Editing a nanobody against a Geobacter NMD3 family protein

A strand valine sits at the heart of this site on the target, an NMD3 family protein from Geobacter, with a helix alongside carrying both hydrophobic and charged side chains. The complexes are models, and every binding outcome is a prediction drawn from them.

Target sequence: MTPRGHRISMEEKGQRATRSTDVYHTEATSKQAARCSRCKAIYWNKRWYLDEEQFSVTSRGVIRHSIVCPACQRMLDNNPAGIATFRGDYLIQHEDEILNTIKNTEKKSRMKNPLSRIMEVVQEGNVLTISTSDDKLAQKIGRDVFKAHSGDLQYLWSHEHNFVRVLWSRQQ

Starting nanobody: QVQLVESGGGLVRTGGSLRLSCAASGSILRNSNFKWYRQAPGLQREWIATILNKKNIFYASSVEGRFTGSRENEETVYLYLNNLEPEDTAVYYCEVILFRTGESYWGQGTQVTVSS

Backbone model:
């Protein structure tokens, strides 16, 4: 039971060393399409599609099932696959540019992988924290900010590779 | 000792629109950020949006394009709900996070009900 439902504290994801299950994958047990009841993404033939519009352009499958996609399940469980932390006075001085980079990175990633999403955004002073449903998205956000703004970029992986922390900082 | 009051909820038909308001008082809220959440019966609270300032607002993918946040001033934010669907039925909550302390305050919530 998680009465607060949020794991935002510094230690919140540090206990993930004991996580060993990959409960957020979609089983390939059906040849008919399924729609996520929460975000409307479509699963068919081992692929995810952003919505029914994208699905109907590229597929003749029939939507017969309703599921909760892995990304929505992570959101319901408040259990991110990645956390990207951006820190420093440079962040505040260039906030609009950095936040736009983050937004654009998510949009591009979501077009290629509909399960690639920001789960939460928190800012406390000169620290911005982005939680993601996909570990690759957290890494790409960090990389895109680093490419545009330099600074210091570091990745920290969990023991079991189910979770990544991305740390970016720049003071000036 | 911050008080938050959400308002603007109600009953609306599918395809309809509502404007939710969140007004905070009782402390200096300069540079504080506001977040919107919702909670449908039997589900955990779901993050909807974070409003950092007038220009920088992040949305959950499930509502992007339909919901629009805005910041009136340091004490008041809005959430415009458009093209509402029955799945949007929930109690909507506002949270403010104070810039300096990181303290979090929540409102009591406002009910949104979308009928077919």
């Amino acid at each position: 039971m998680t009465p607060r439902g949020h794991r935002i504290s510094m230690e919140e994801k540090g206990q993930r060393a004991t996580r060993s299950t990959d409960v957020y994958h979609t089983e390939a047990t059906s040849k008919q399409a399924a729609r996520c009841s929460r975000c409307k993404a479509i699963y068919w033939n081992k692929r995810w599609y952003l919505d029914e519009e994208q699905f109907s352009v590229t597929s003749r499958g029939v939507i017969r099932h309703s599921i909760v996609c892995p990304a929505c399940q992570r959101m319901l469980d408040n259990n991110p696959a990645g956390i990207a932390t951006f820190r420093g006075d440079y962040l505040i001085q260039h906030e609009d540019e950095i936040l736009n980079t983050i937004k654009n990175t998510e949009k591009k990633s979501r077009m290629k992988n509909p399960l690639s999403r920001i789960m939460e955004v928190v800012q406390e002073g000169n620290v911005l924290t982005i939680s993601t449903s996909d570990d690759k998205l957290a890494q790409k956000i960090g990389r895109d900010v680093f490419k545009a703004h330099s600074g210091d970029l570091q990745y920290l992986w969990s023991h079991e590779h189910n979770f990544v922390r991305v740390l970016w900082s720049r003071q000036q | 000792q911050v008080q938050l009051v959400e308002s603007g909820g109600g009953l609306v038909r599918t395809g309809g629109s509502l404007r939710l308001s969140c007004a905070a008082s009782g402390s200096i809220l300069r540079n504080s950020n506001f977040k919107w959440y919702r909670q449908a019966p039997g589900l955990q609270r779901e993050w909807i949006a974070t409003i950092l300032n007038k220009k920088n607002i992040f949305y959950a993918s499930s509502v992007e394009g339909r919901f629009t946040g805005s910041r009136e001033n340091e004490e008041t934010v809005y959430l415009y709900l458009n093209n509402l669907e029955p799945e949007d039925t929930a109690v909507y909550y506002c949270e403010v996070i104070l810039f300096r302390t990181g303290e979090s305050y929540w409102g009591q919530g406002t009910q949104v009900t979308v009928s077919s």

Numbering runs sequentially along each chain, without an antibody scheme. Each step edits the working design, meaning the best binder so far.

Step 1. When serine goes in place of Thr101 in CDR3, predicted binding improves, and the edit stays. Neither residue holds a contact with the target. The binder's nearby Phe99 gains a backbone hydrogen bond to target Gly125, so the benefit may come from how the loop settles.

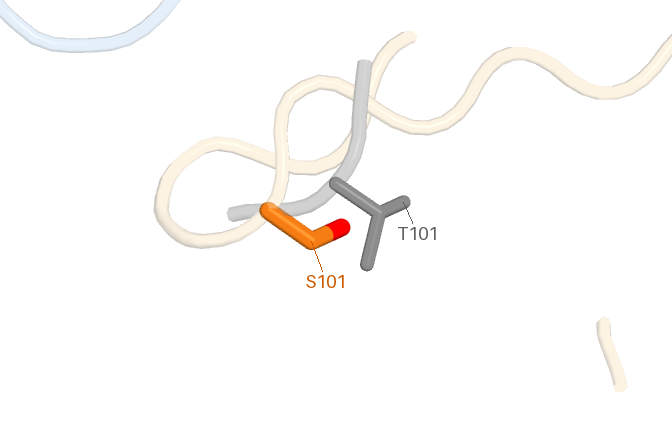
Serine in place of Thr101, with no target residue near enough to draw; close-ups show old side chains gray, new ones orange and target residues blue. The close-ups each come from a single predicted structure, whose polar contacts are dashed; the text goes by what most predictions agree on, which may be fewer bonds.

Step 2. Following serine in place of Asn33 (CDR1), arginine in place of Asn53 and phenylalanine in place of Asn56 (both CDR2), the binder is predicted to bind more strongly. All three carry forward. Ser33 gives up a hydrogen bond to the backbone of target Gln123. Arg53 turns a glancing contact into packing and a salt bridge with target Glu95. Phe56 drops a hydrogen bond to target Asp96 but spreads along the helix from Leu99 to Asn100 and Lys103. This step cannot divide the credit.

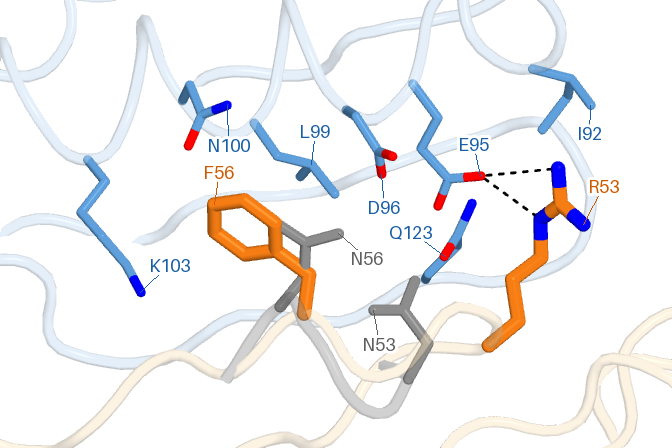
Arginine in place of Asn53 and phenylalanine in place of Asn56, near target Glu95, Asp96, Leu99, Asn100 and Lys103.

Step 3. If glycine goes in place of Thr50 in CDR2, the predicted verdict is severe impairment, so threonine stays. Thr50 both packs against target Val121 and hydrogen-bonds to its backbone. Glycine does neither, and new contact between the binder's Leu52 and Val121 apparently cannot compensate.

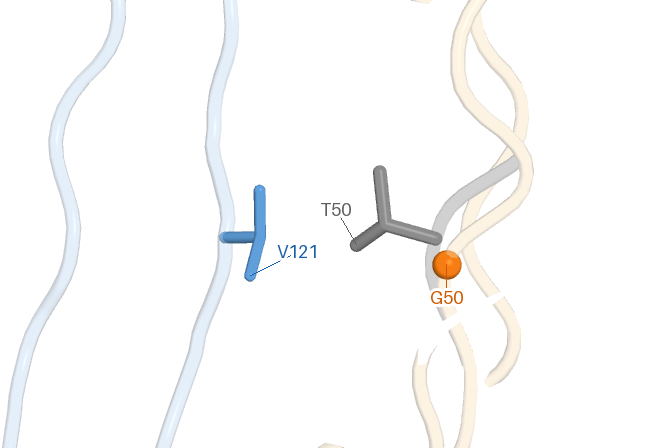
Glycine in place of Thr50, beside target Val121.

Step 4. The variant with lysine in place of Phe99 in CDR3 is a drop, with far weaker predicted binding. Lysine keeps the backbone bond to target Gly125 but loses the ring's packing there, and the binder's Phe58 leaves target Ile102. Salt bridges appear from Lys99 to target Glu95, and from the binder's Arg53 and Lys55 to target Asp96. Exposed charge pairs compete with water and seem a poor trade for that packing.

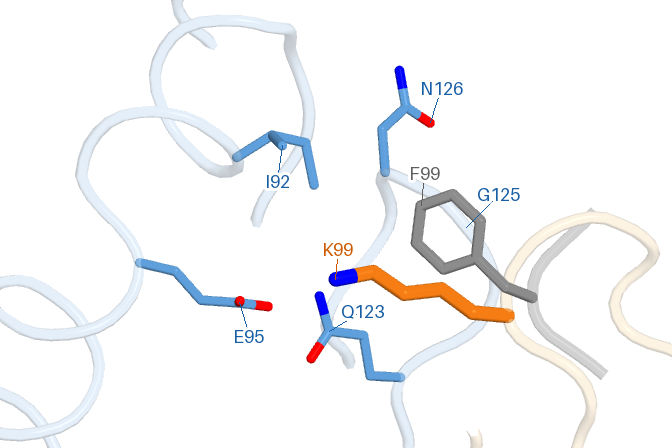
Lysine in place of Phe99, near target Ile92, Glu95 and Gly125.

Step 5. When leucine goes in place of Phe99, predicted binding declines sharply, and the working design stands. Leucine keeps both the packing and the backbone bond at target Gly125, though the binder's Arg53 stops packing on target Glu95. The contacts explain little; perhaps a flat ring fits against glycine better than a branched chain does.

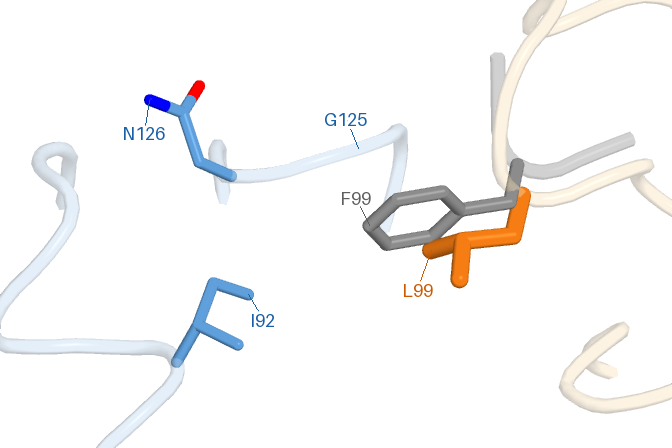
Leucine in place of Phe99, near target Ile92, Gly125 and Asn126.

Step 6. Following arginine in place of Thr50, the binder is expected to bind much more weakly, and the edit is discarded. The model no longer places the binder reliably. A long, charged chain probably cannot fit where threonine nestles against target Val121.

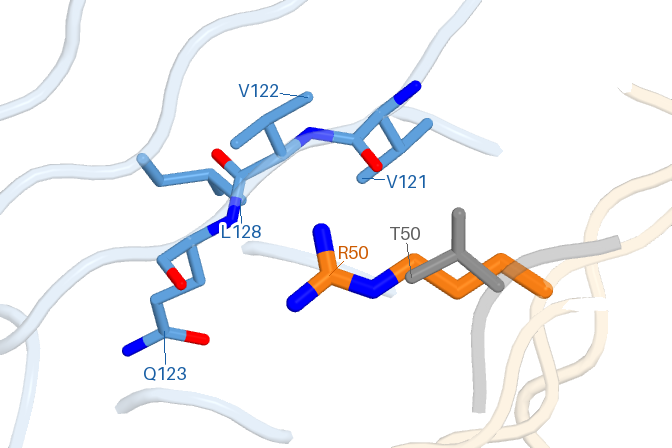
Arginine in place of Thr50, near target Val121, Val122 and Gln123.

Step 7. If phenylalanine goes in place of Leu52, histidine in place of Arg53 and leucine in place of Phe99, the prediction is major impairment. None is kept. The binder docks differently: position 52 leaves target Leu99 and Gln123 for the strand around Met119, His53 swaps the target's Glu95 for a hydrogen bond to Gln123, and the new leucine lies on target Glu120 and Val122. That leucine already fares badly alone, so the other edits cannot be judged.

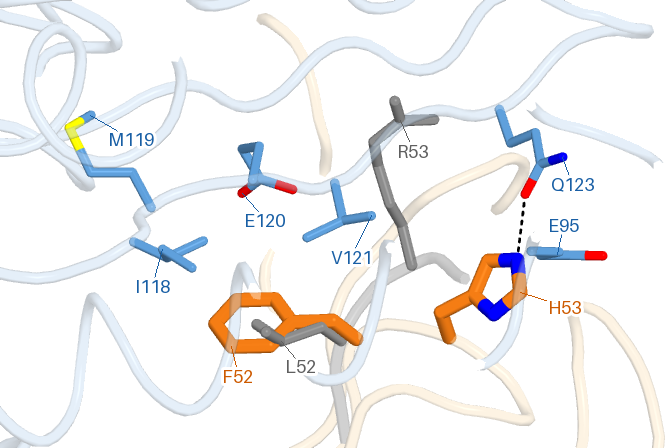
Phenylalanine in place of Leu52 and histidine in place of Arg53, with the old binder laid onto the new pose, near target Glu95, Ile118 to Val121, and Gln123.

Step 8. The variant with aspartate in place of Ile28 (CDR1) and valine in place of Ile57 (CDR2) is a keeper, predicted to bind better. Position 28 stays clear of the target, while position 57 bonds to target Lys103 through its backbone, which valine does equally well. The contacts leave the gain unexplained.

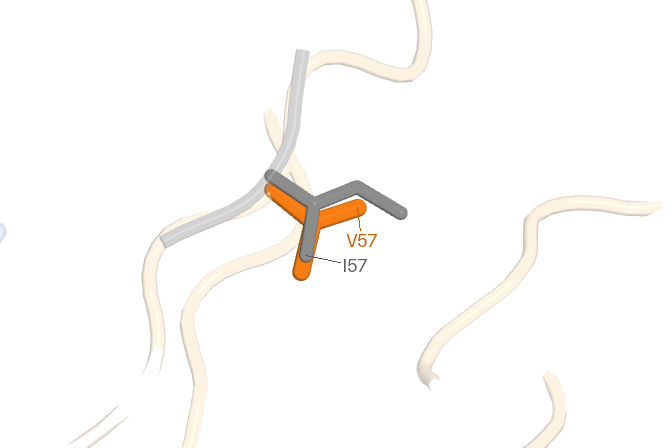
Valine in place of Ile57, with no target residue near enough to draw.

Step 9. When asparagine goes in place of Thr50, predicted binding falls steeply, so threonine again stays. Asparagine preserves the hydrogen bond and packing at target Val121, but the binder's framework Trp47 loses target Ile118 and Val121. Taken with glycine and arginine, this suggests the spot needs threonine's compact shape, with a hydroxyl for the backbone and a methyl for the hydrophobic surroundings.

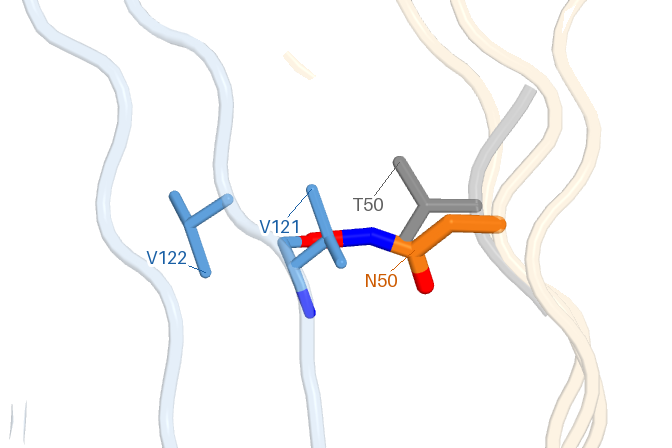
Asparagine in place of Thr50, beside target Val121 and Val122.

Step 10. Following asparagine in place of Phe56, which restores the starting residue, predicted binding is stronger, and this becomes the working design. Asn56 still touches target Leu99 and now hydrogen-bonds to Lys103 instead of packing on it and Asn100. The binder's Arg53 gains a bond to the backbone of target Ile92, while Phe99 loses its bond to Gly125. The gain in step 2 therefore probably owes more to Ser33 or Arg53.

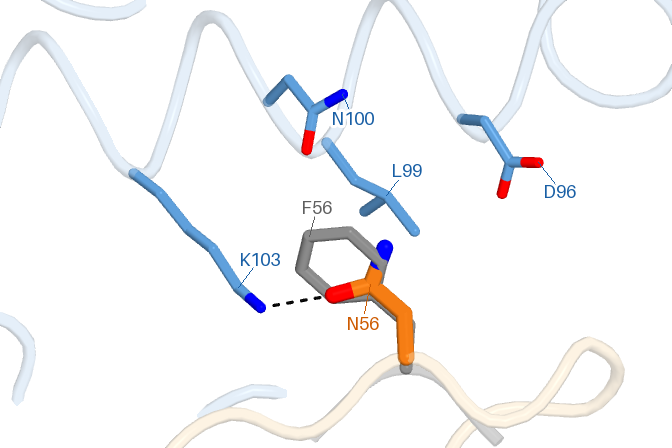
Asparagine in place of Phe56, facing target Asp96, Leu99, Asn100 and Lys103.

Step 11. If histidine goes in place of Ile97 and tryptophan in place of Phe99, both in CDR3, a large loss of binding is predicted, and neither stays. His97 packs on target Glu124. Trp99 lies along target Gln123 to Gly125 and bonds to the Gln123 backbone, but abandons Ile92. The binder's Arg53 also loses its Ile92 bond and Glu95 packing. Extra strand contact may be costing contact with the helix, though either edit could be responsible.

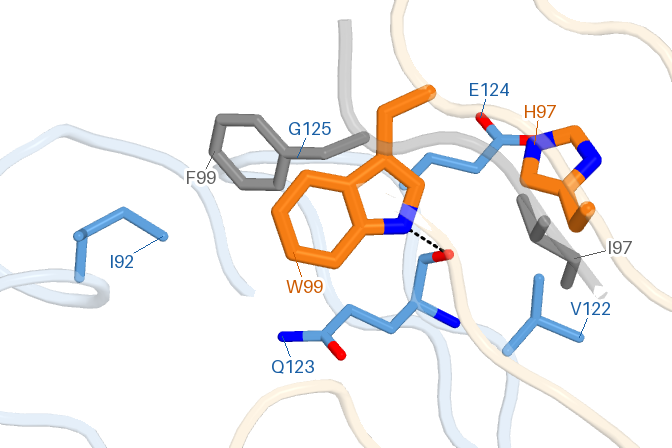
Histidine in place of Ile97 and tryptophan in place of Phe99, near target Ile92 and Val122 to Gly125.

Step 12. The variant with leucine in place of Lys35 (CDR1) and alanine in place of Gly102 (CDR3) carries forward, with better predicted binding. Leu35 surrenders a salt bridge to target Glu120 and only brushes Val121 and Val122. Ala102 adds a methyl that packs on target Glu124, and the binder's Glu46 picks up target Met75. Whichever edit helps, that salt bridge appears dispensable.

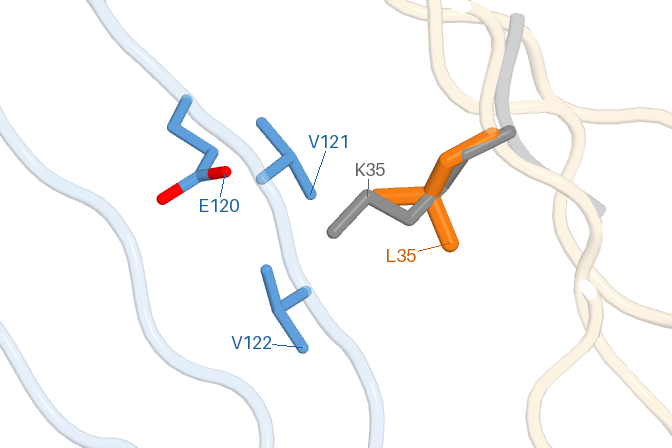
Leucine in place of Lys35, near target Glu120, Val121 and Val122.

Step 13. When tyrosine goes in place of Ile97, predicted binding declines heavily, so isoleucine stays. Position 97 moves from target Glu124 to Val122 and the binder shifts, losing Glu46's contact with target Met75, plus Arg53's Ile92 bond and Glu95 packing. The same Arg53 losses accompany histidine, hinting that a ring here unseats CDR2.

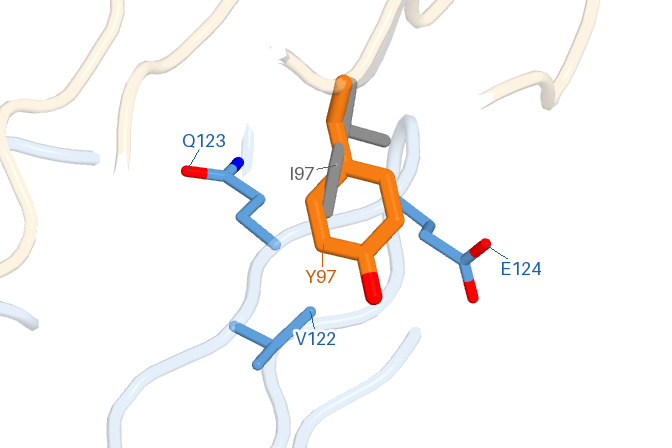
Tyrosine in place of Ile97, near target Val122, Gln123 and Glu124.

Step 14. Following isoleucine in place of Arg53 and alanine in place of Phe58, both in CDR2, modelled binding is far weaker, and both are dropped. No trustworthy docking emerges. Isoleucine cannot replace arginine's polar links to target Ile92 and Glu95, and alanine is too small to span target Leu99, Ile102, Lys103, Ile118 and Val121. Either loss might suffice.

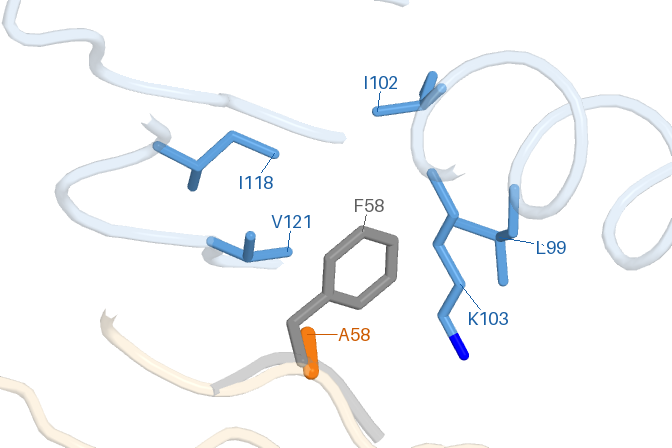
Alanine in place of Phe58, with the variant laid onto the earlier pose, facing target Leu99, Ile102, Lys103, Ile118 and Val121.

Step 15. If valine goes in place of Asn56, the predicted verdict is little change, and asparagine stays. Valine keeps the packing on target Leu99 while losing hydrogen bonds to Asp96 and Lys103. Those bonds seem to add little, so asparagine's edge over phenylalanine may be a matter of size.

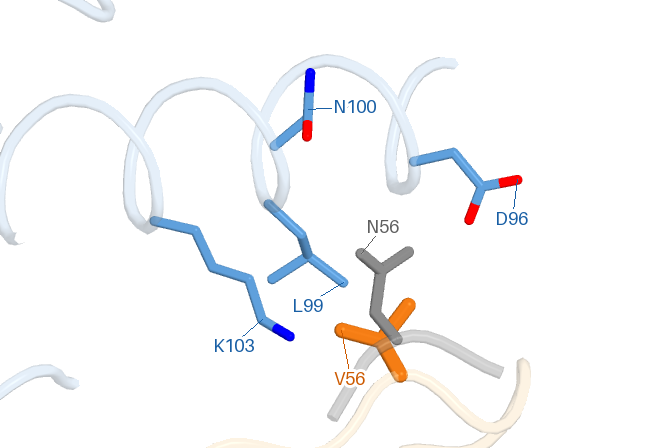
Valine in place of Asn56, facing target Asp96, Leu99, Asn100 and Lys103.

The best design is the one from step 12, with a confidently modelled interface and predicted binding far better than the start. Its retained edits give Asp28, Ser33, Leu35, Arg53, Val57, Ser101 and Ala102.

Final nanobody: QVQLVESGGGLVRTGGSLRLSCAASGSDLRNSSFLWYRQAPGLQREWIATILRKKNVFYASSVEGRFTGSRENEETVYLYLNNLEPEDTAVYYCEVILFRSAESYWGQGTQVTVSS

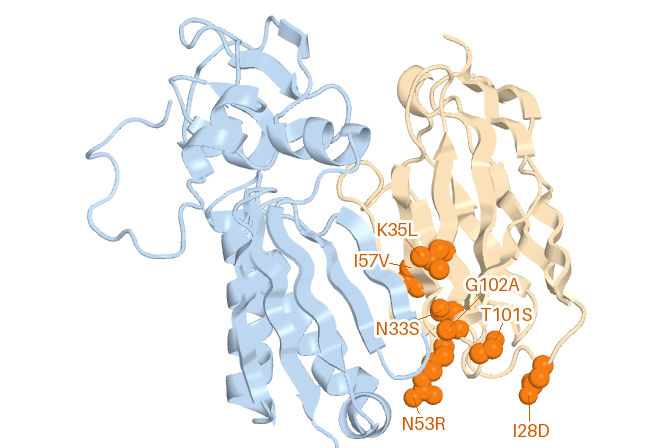
The final complex, with target pale blue, binder pale orange and side chains that differ from the start as orange spheres.

So what does this target want? The predictions favor threonine at binder position 50 against target Val121, and phenylalanine at 99 against target Ile92 and Gly125. They favor isoleucine at 97 by target Glu124 and a modest side chain, polar or not, at 56 over target Leu99. Arg53 at target Glu95 and Phe58 between helix and strand look valuable, though neither is tested alone. The binder's untested Trp47 covers the strand, and its framework glutamates pair with target Arg38, Lys40 and Arg110.

The predictions argue against shrinking or enlarging Thr50, putting a ring at 97, or trading Phe99's packing for salt bridges.